User: The target is BacB, a protein from Bacillota, with this sequence: MDKQQELLDLLSKAYNDPKINEYEGLKDKLFECAKRLTTNETNIGEVCYKLSTINSEYLARHHFEMPKSIIELQKFVTKEGQKYRGWASIGIWS

The starting design is a 92-residue minibinder: SFNAPLSKKDQKILDKLEKTFGKKVEAAVKEKDTDKAIDKIAKEVAKIAKGAKSKEKVLLKLHNRHFEFFIDSDEAIEITQKTMKRALKRLQ

Predicted structure:
Amino acid sequence: MDKQQELLDLLSKAYNDPKINEYEGLKDKLFECAKRLTTNETNIGEVCYKLSTINSEYLARHHFEMPKSIIELQKFVTKEGQKYRGWASIGIWS
Amino acid sequence: SFNAPLSKKDQKILDKLEKTFGKKVEAAVKEKDTDKAIDKIAKEVAKIAKGAKSKEKVLLKLHNRHFEFFIDSDEAIEITQKTMKRALKRLQ
């Protein structure tokens, strides 16, 4: 299991989705996130937070329409947060 | 920005919407005429959100909460998105 590789695959799929060309600037933002994962030792959680912010802004600007590739990316980002939250609720934070 | 905290007024509106929205989506998933169910929910959401100062922020936060809540149901996610789109259109 390699969460970084799964995220990179989702980013690549979204980057190459012709439908994102309708979303001004989104392709560049996806590329920047992928570059962060491959060129430095950035925490994957930081990238997921950034992607969640990006997706929220584009969703609002585009009247709650998003390509399927971005929906799948958002599912990954959200599920990683759920797993993190579930893990943290074991009482480590008391 | 869309991620900024809501005004006190808008937070009350969001709280009101959040009390029943999830159950309405769950019911709509089970309806034979899903499109009619979406329109009904969108009308109710628009009615409550009409008084919001930032209608788009309120709808976005409602959407994001329920995207997470319904993460394992493609149908519920789709209904949520369609409902927000139609509610926003009604608020124009």
């Amino acid at each position: 299991m390699d969460k970084q590789q799964e995220l990179l695959d989702l980013l690549s799929k979204a980057y190459n989705d012709p439908k994102i060309n309708e979303y001004e600037g989104l392709k560049d933002k996806l590329f920047e996130c992928a570059k962060r994962l491959t060129t430095n030792e950035t925490n994957i959680g930081e990238v997921c937070y950034k992607l969640s912010t990006i997706n929220s802004e584009y969703l609002a600007r585009h009247h709650f329409e998003m390509p399927k590739s971005i929906i799948e990316l958002q599912k990954f980002v959200t599920k990683e947060g759920q797993k993190y939250r579930g893990w943290a609720s074991i009482g480590i934070w008391s | 920005s869309f991620n900024a905290p809501l005004s006190k007024k808008d937070q009350k509106i969001l709280d009101k919407l959040e009390k029943t929205f999830g159950k309405k989506v769950e019911a709509a998933v089970k309806e034979k005429d899903t499109d009619k169910a979406i329109d009904k929910i969108a009308k109710e959401v628009a009615k409550i959100a009409k008084g919001a100062k930032s209608k788009e922020k309120v709808l976005l936060k409602l959407h994001n909460r329920h995207f997470e809540f319904f993460i394992d149901s493609d149908e519920a996610i789709e209904i949520t998105q369609k409902t927000m789109k139609r509610a926003l259109k009604r608020l124009q």

How does it sit on the target?

Model: All structures and binding effects described here are computed predictions, not measurements. The binder mainly uses helices 3 and 4. Its L59, L60, H63, M84 and L88 gather around target F64, while its F67, E68 and I71 lie along the target helix spanning Q74 to K79. Binder N64 hydrogen-bonds to target S56, and binder E68, D72, D74 and K85 form salt bridges with target R85, K79, K75 and E65, respectively.

User: What happens to predicted binding with the binder edits I71V and K82Q?

Model: It likely goes up, and this candidate becomes the running best. The smaller valine keeps the loop's contacts with target K75, T78 and K79, while position 82 in helix 4 makes no steady contact either way. Elsewhere, binder N3 gains a hydrogen bond to target S56, and binder Q81 now packs against target F64 and bonds to its backbone. The binder may settle differently, but neither edit can be credited alone.

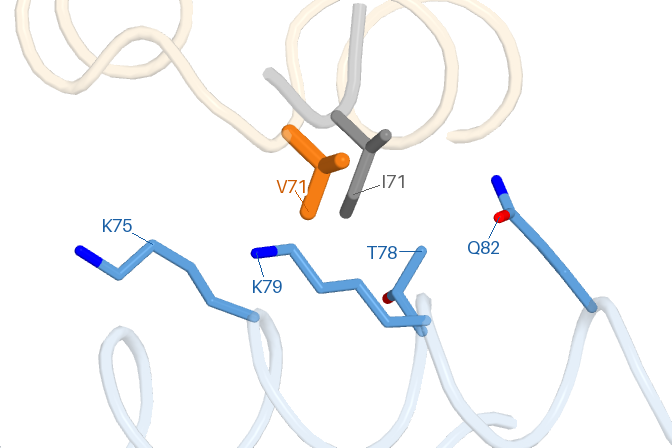
I71V beside target K75, T78, K79 and Q82, with the old side chain gray, the new one orange and target residues blue. The close-ups each come from a single predicted structure, whose polar contacts are dashed; the discussion ignores those that don't recur across predictions.

User: Relative to the running best, would N3Q with M84F be expected to raise or lower binding?

Model: Lower it sharply, most likely. Loop residue 3 loses its hydrogen bond to target S56. In helix 4, F84 still meets target F64, but binder Q81 loses both its contacts there. The rigid ring may crowd a spot that flexible methionine fits.

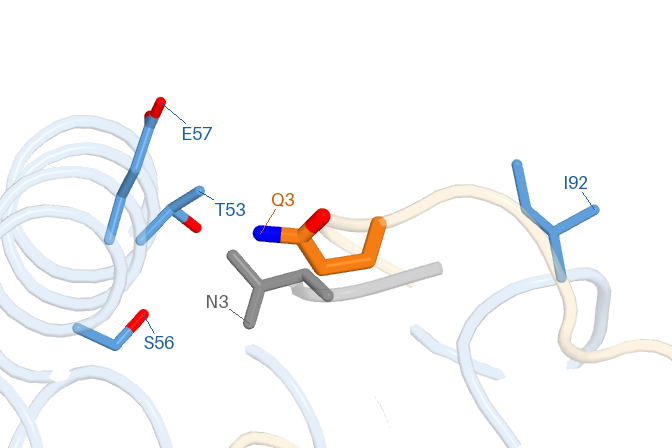
N3Q with target T53, S56, E57 and I92.

User: Is N3L with M84H predicted to improve on the running best?

Model: No, it is a large step backward. Leucine's side chain cannot hydrogen-bond to target S56, and histidine puts a polar ring where methionine meets target F64. Either could matter, but the binder has no reliable placement from which to read new contacts.

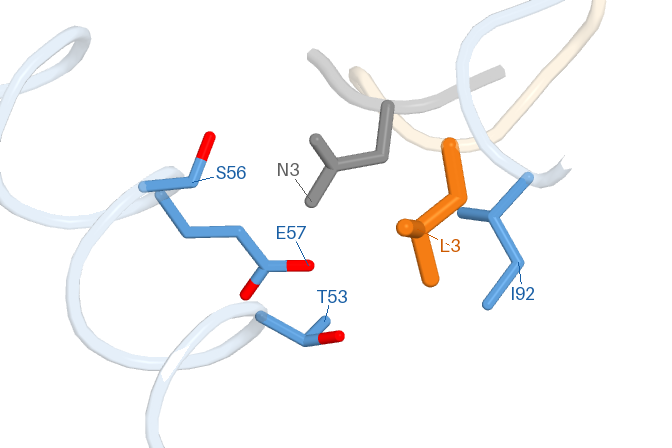
N3L laid onto the earlier design's pose, with target T53, S56, E57 and I92.

User: Is L60H expected to be an improvement for binding the target?

Model: No, predicted binding is far worse. L60 in helix 3 nestles against target S56, A60 and F64. The candidate's position is uncertain, but histidine plausibly suits this largely nonpolar patch poorly, since burying its ring nitrogens without partners is costly.

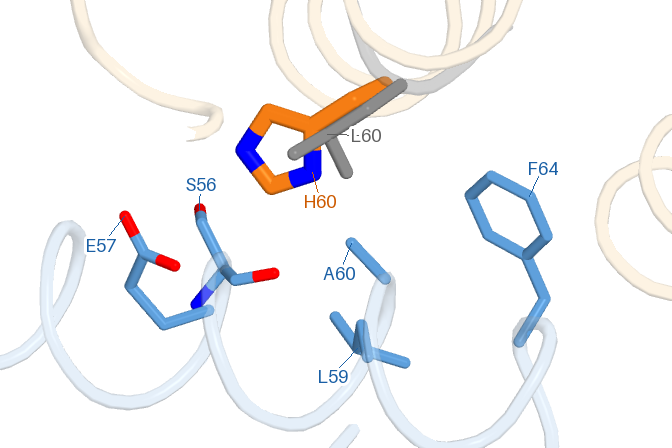
L60H with target S56, E57, L59, A60 and F64.

User: What does F2T do to modelled binding?

Model: It likely stays put, so the running best keeps F2. That loop residue rests on target A60 and R61, whereas threonine only grazes target E57, and binder N3 loses its bond to target S56. These contacts appear dispensable here.

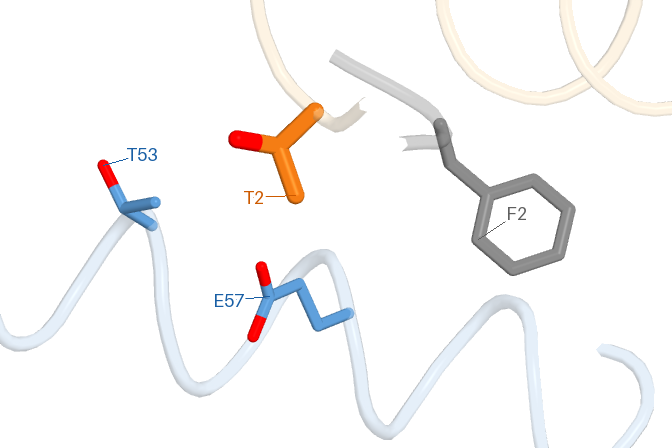
F2T with target T53 and E57, the old binder laid onto the new pose.

User: Would E56Q with D72Q be expected to raise or lower binding?

Model: Lower it greatly, most likely. Position 56 in helix 3 goes from brushing target H63 to bonding with the backbone of target A60, and binder F2 gains contact with target E57. However, neutral Q72 gives up the loop's salt bridge to target K79, and binder Q81 stops packing against target F64. The lost charge pair may outweigh the gains, though the edits are not separated.

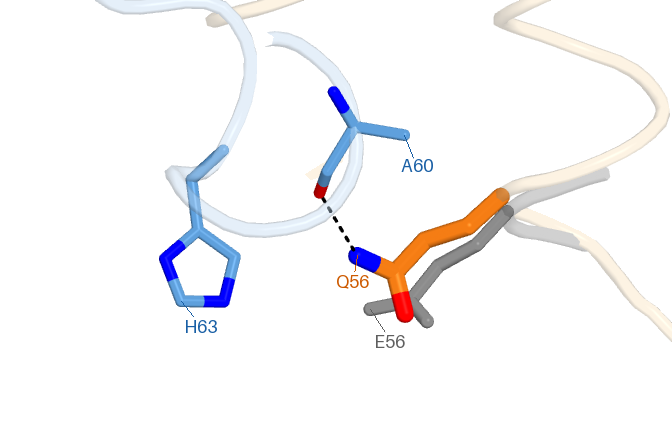
E56Q with target A60 and H63.

User: Do the predictions put L59M with L60M ahead of the running best?

Model: No, far behind. In helix 3, M59 keeps the contact with target F64, but M60 trades it for target E57 while staying against S56 and A60. Binder N3 also loses its bond to target S56. A new bond from binder Q92 to target H63 and relief of the like-charge pairing of binder D74 with target E72 apparently cannot compensate. Leucine's branched shape may matter as well as its greasiness.

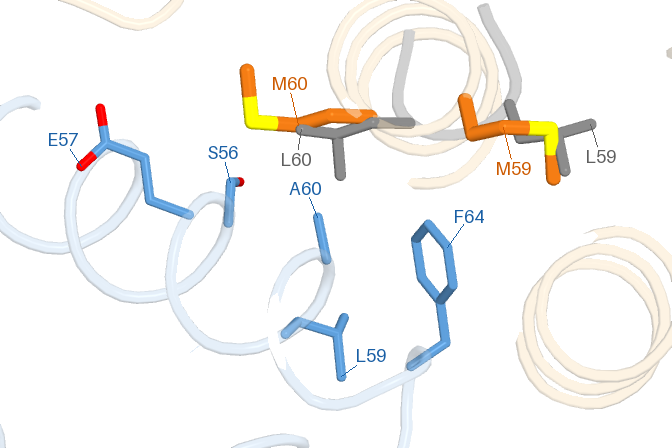
L60M and L59M with target S56, E57, L59, A60 and F64.

User: Is L60F alone an improvement?

Model: No, it is a large predicted setback. Phenylalanine keeps leucine's contacts with target S56 and A60 but loses F64, and the bond from binder N3 to target S56 disappears. A bigger hydrophobic side chain does not guarantee better packing, and this flat ring probably fits the space badly.

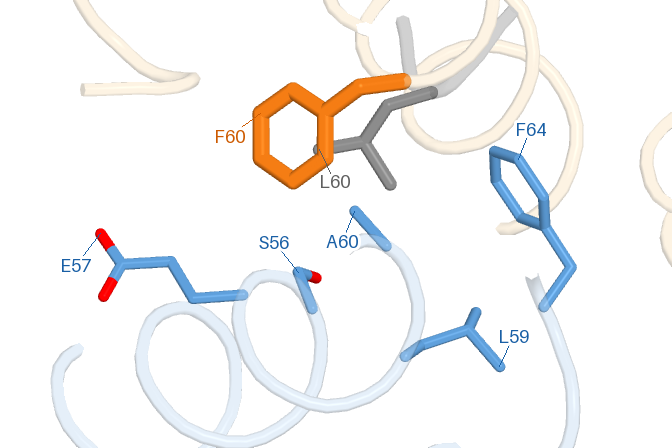
L60F with target S56, E57, L59, A60 and F64.

User: What happens to predicted binding with R65F and L88Y?

Model: It likely drops steeply, and no dependable pose emerges. Binder R65 in helix 3 has no steady target contact, while L88 in helix 4 lies against target H63 and F64. Tyrosine may be too bulky there, or R65F may disturb the binder itself.

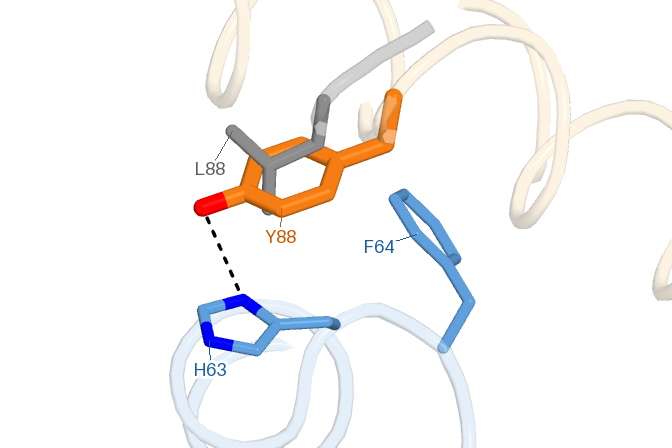
L88Y with target H63 and F64.

User: Would Q81R be expected to raise or lower binding?

Model: Raise it, most likely, and the edit is carried forward. Like glutamine, arginine reaches from helix 4 to pack against target F64 and bond to its backbone, while binder N3 loses its bond to target S56. These contacts do not explain the gain, though a positive charge may suit the neighboring target E65.

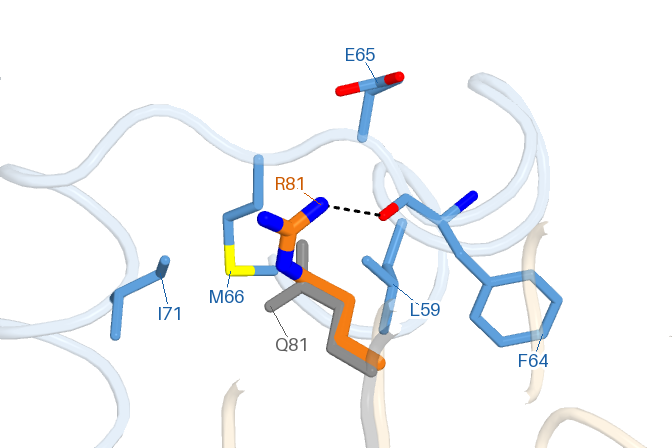
Q81R with target L59, F64, E65, M66 and I71.

User: Is M84R predicted to improve on this new running best?

Model: No, it is a major step backward, with no trustworthy placement on the target. Methionine offers target F64 a nonpolar surface. Arginine probably forces a charge into that hydrophobic cluster, so a residue favored at binder position 81 is disfavored just one helical turn away.

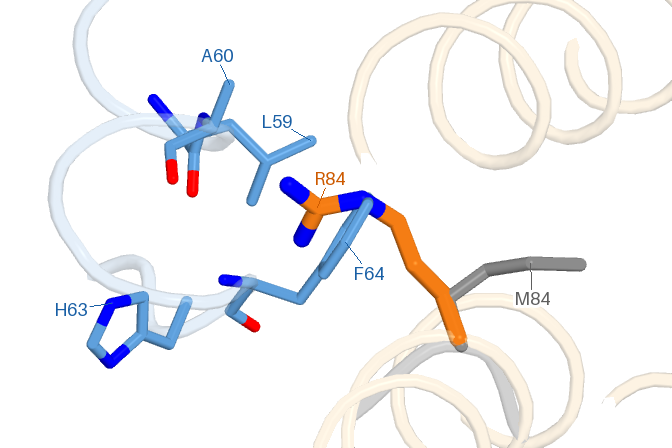
M84R laid onto the earlier design's pose, with target L59, A60, H63 and F64.

User: Is L60N with R81K an improvement?

Model: No, modelled binding is much weaker. Small, polar N60 keeps target A60 but loses F64. K81 still lies against target F64 but lacks arginine's hydrogen bond to its backbone, despite having the same charge. Added packing of binder F67 on target T78 and binder K85 on target F64 does not appear to make up for this.

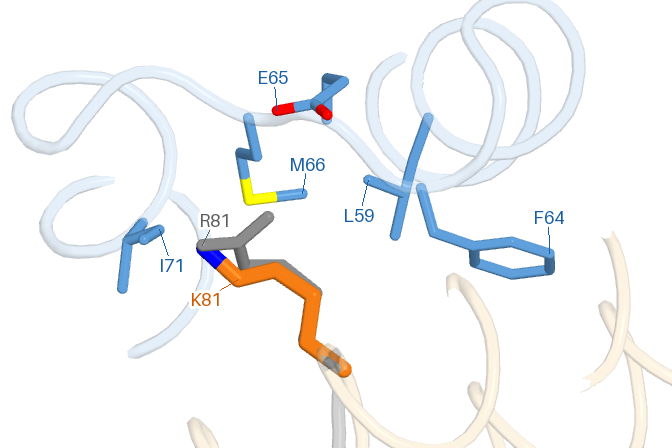
R81K with target L59, F64, E65, M66 and I71.

User: How does computed binding respond to E68Y?

Model: It likely goes down. Both side chains reach from helix 3 to target T78 and Q82, but tyrosine loses glutamate's hydrogen bond to target Q82 and salt bridge to target R85. Binder V71 also slips off target T78. Packing alone seems a poor substitute for those polar links.

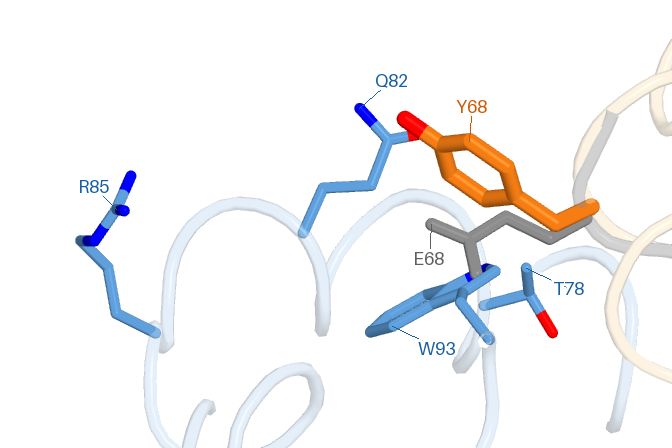
E68Y with target T78, Q82, R85 and W93.

User: Relative to the running best, would M84E with L88P be expected to raise or lower binding?

Model: Lower it drastically, most likely, and the binder's position is left in doubt. Both original side chains reach from helix 4 to target F64, and L88 also meets target H63. Glutamate would bring a charge into this nonpolar cluster, while proline tends to break helices, so either edit could do the damage.

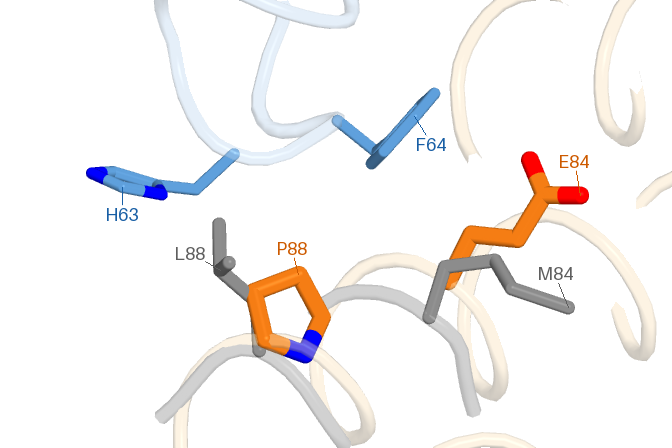
M84E and L88P with target H63 and F64.

User: Is N3T with E56T predicted to improve on the running best?

Model: Yes, it is an improvement, and both edits are kept. Binder N3 only skims target T53, whereas T3 packs against target E57 and hydrogen-bonds to it through both backbone and side chain. Binder S1 bonds to that glutamate too. T56 exchanges a glancing contact with target H63 for packing on target A60. Together the threonines seem to secure this edge of the interface, although their separate shares are unknown.

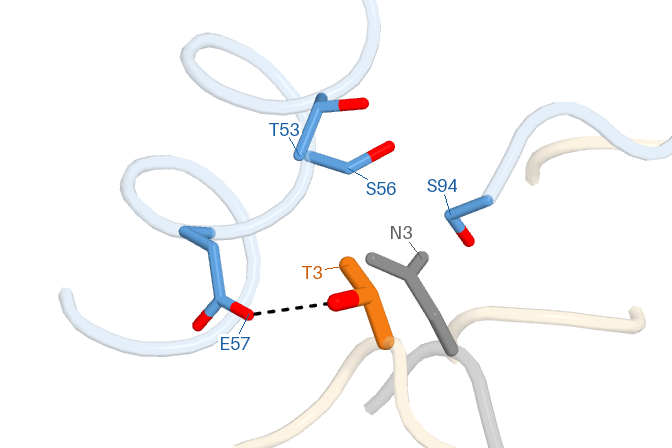
N3T with target T53, S56, E57 and S94.

User: Is N64D with R81L predicted to be an improvement?

Model: No, a large step backward, with the pose left uncertain. In the running best, N64 in helix 3 bonds to target S56 and the backbone of target W93. Binder R81 holds target F64 and by now also touches target I71 and forms a salt bridge with target E65. Aspartate lacks asparagine's hydrogen-bond donor, and leucine lacks arginine's donors and charge, so either edit could be responsible.

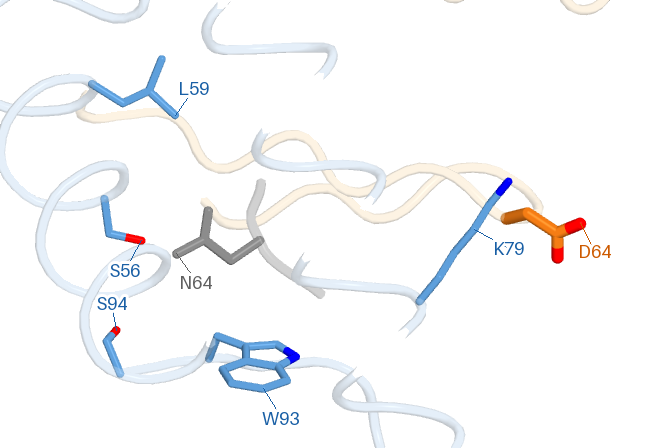
N64D laid onto the earlier design's pose, with target S56, L59, K79, W93 and S94.

User: Is N64Q with I77L better than the running best?

Model: No, it is expected to bind less well. The longer Q64 keeps the bond to target S56 but misses the backbone of target W93. L77 in helix 4 meets target K75 as isoleucine does, while binder R81 loses contact with target I71. Asparagine's length may be what allows both bonds, though I77L could share the blame.

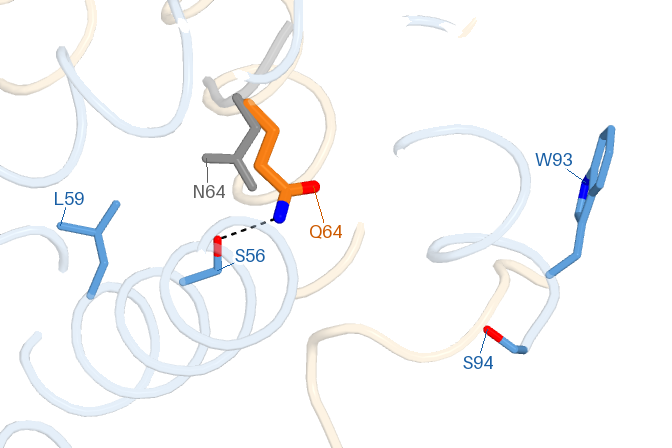
N64Q with target S56, L59, W93 and S94.

User: What happens to predicted binding with L59V and Q92T?

Model: It likely falls a long way, and the binder cannot be placed reliably. Binder L59 in helix 3 presses against target F64, whereas the terminal Q92 hardly reaches target H63. Valine's shorter reach and weaker taste for helices make it the likelier cause, but that is an inference.

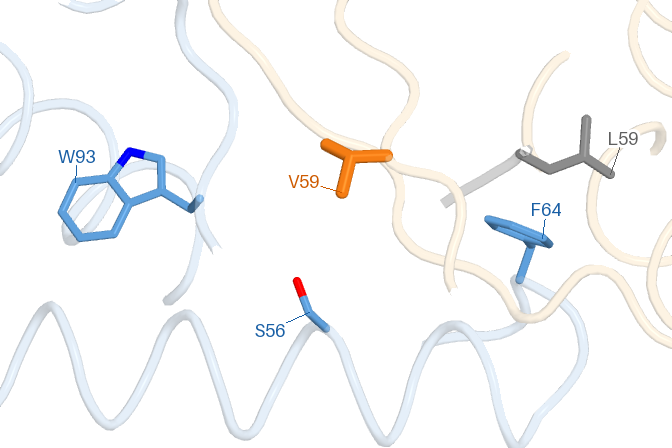
L59V laid onto the earlier design's pose, with target S56, F64 and W93.

User: Which design comes out best overall?

Model: The one carrying N3T, E56T, I71V, Q81R and K82Q, which has a confidently modelled interface and far better predicted binding than the start: SFTAPLSKKDQKILDKLEKTFGKKVEAAVKEKDTDKAIDKIAKEVAKIAKGAKSKTKVLLKLHNRHFEFFVDSDEAIEITRQTMKRALKRLQ

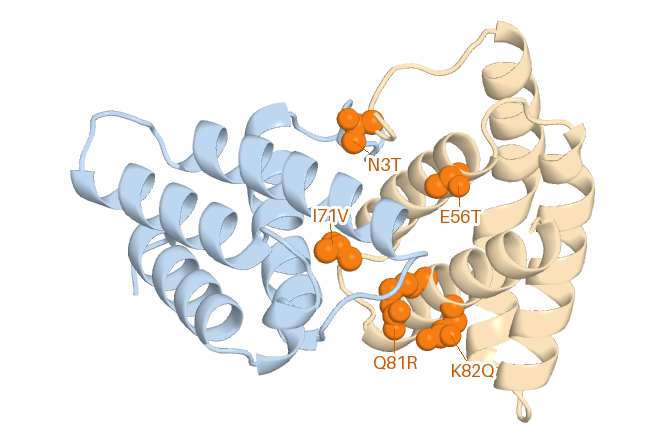
The whole final complex, with the target pale blue, the binder pale orange and side chains that differ from the start as orange spheres.

User: What does this target want from a binder?

Model: The predictions favor a closely fitted nonpolar cluster around target F64, with leucines at binder positions 59, 60 and 88 and methionine at 84. Single edits support this most directly at 60 and 84. Beside the cluster, they favor arginine at 81, which reaches the backbone of target F64 and the charge of target E65.

Further out, they favor binder N64 bridging target S56 and W93, glutamate at 68 near target Q82 and R85, and aspartate at 72 facing target K79. Compact threonines at 3 and 56 and valine at 71 also fare well, though apart from E68 these preferences rest on paired edits. The predictions disfavor rings, charges or polar groups replacing the cluster's leucines and methionine, and edits that remove the polar links at binder positions 64, 68, 72 and 81.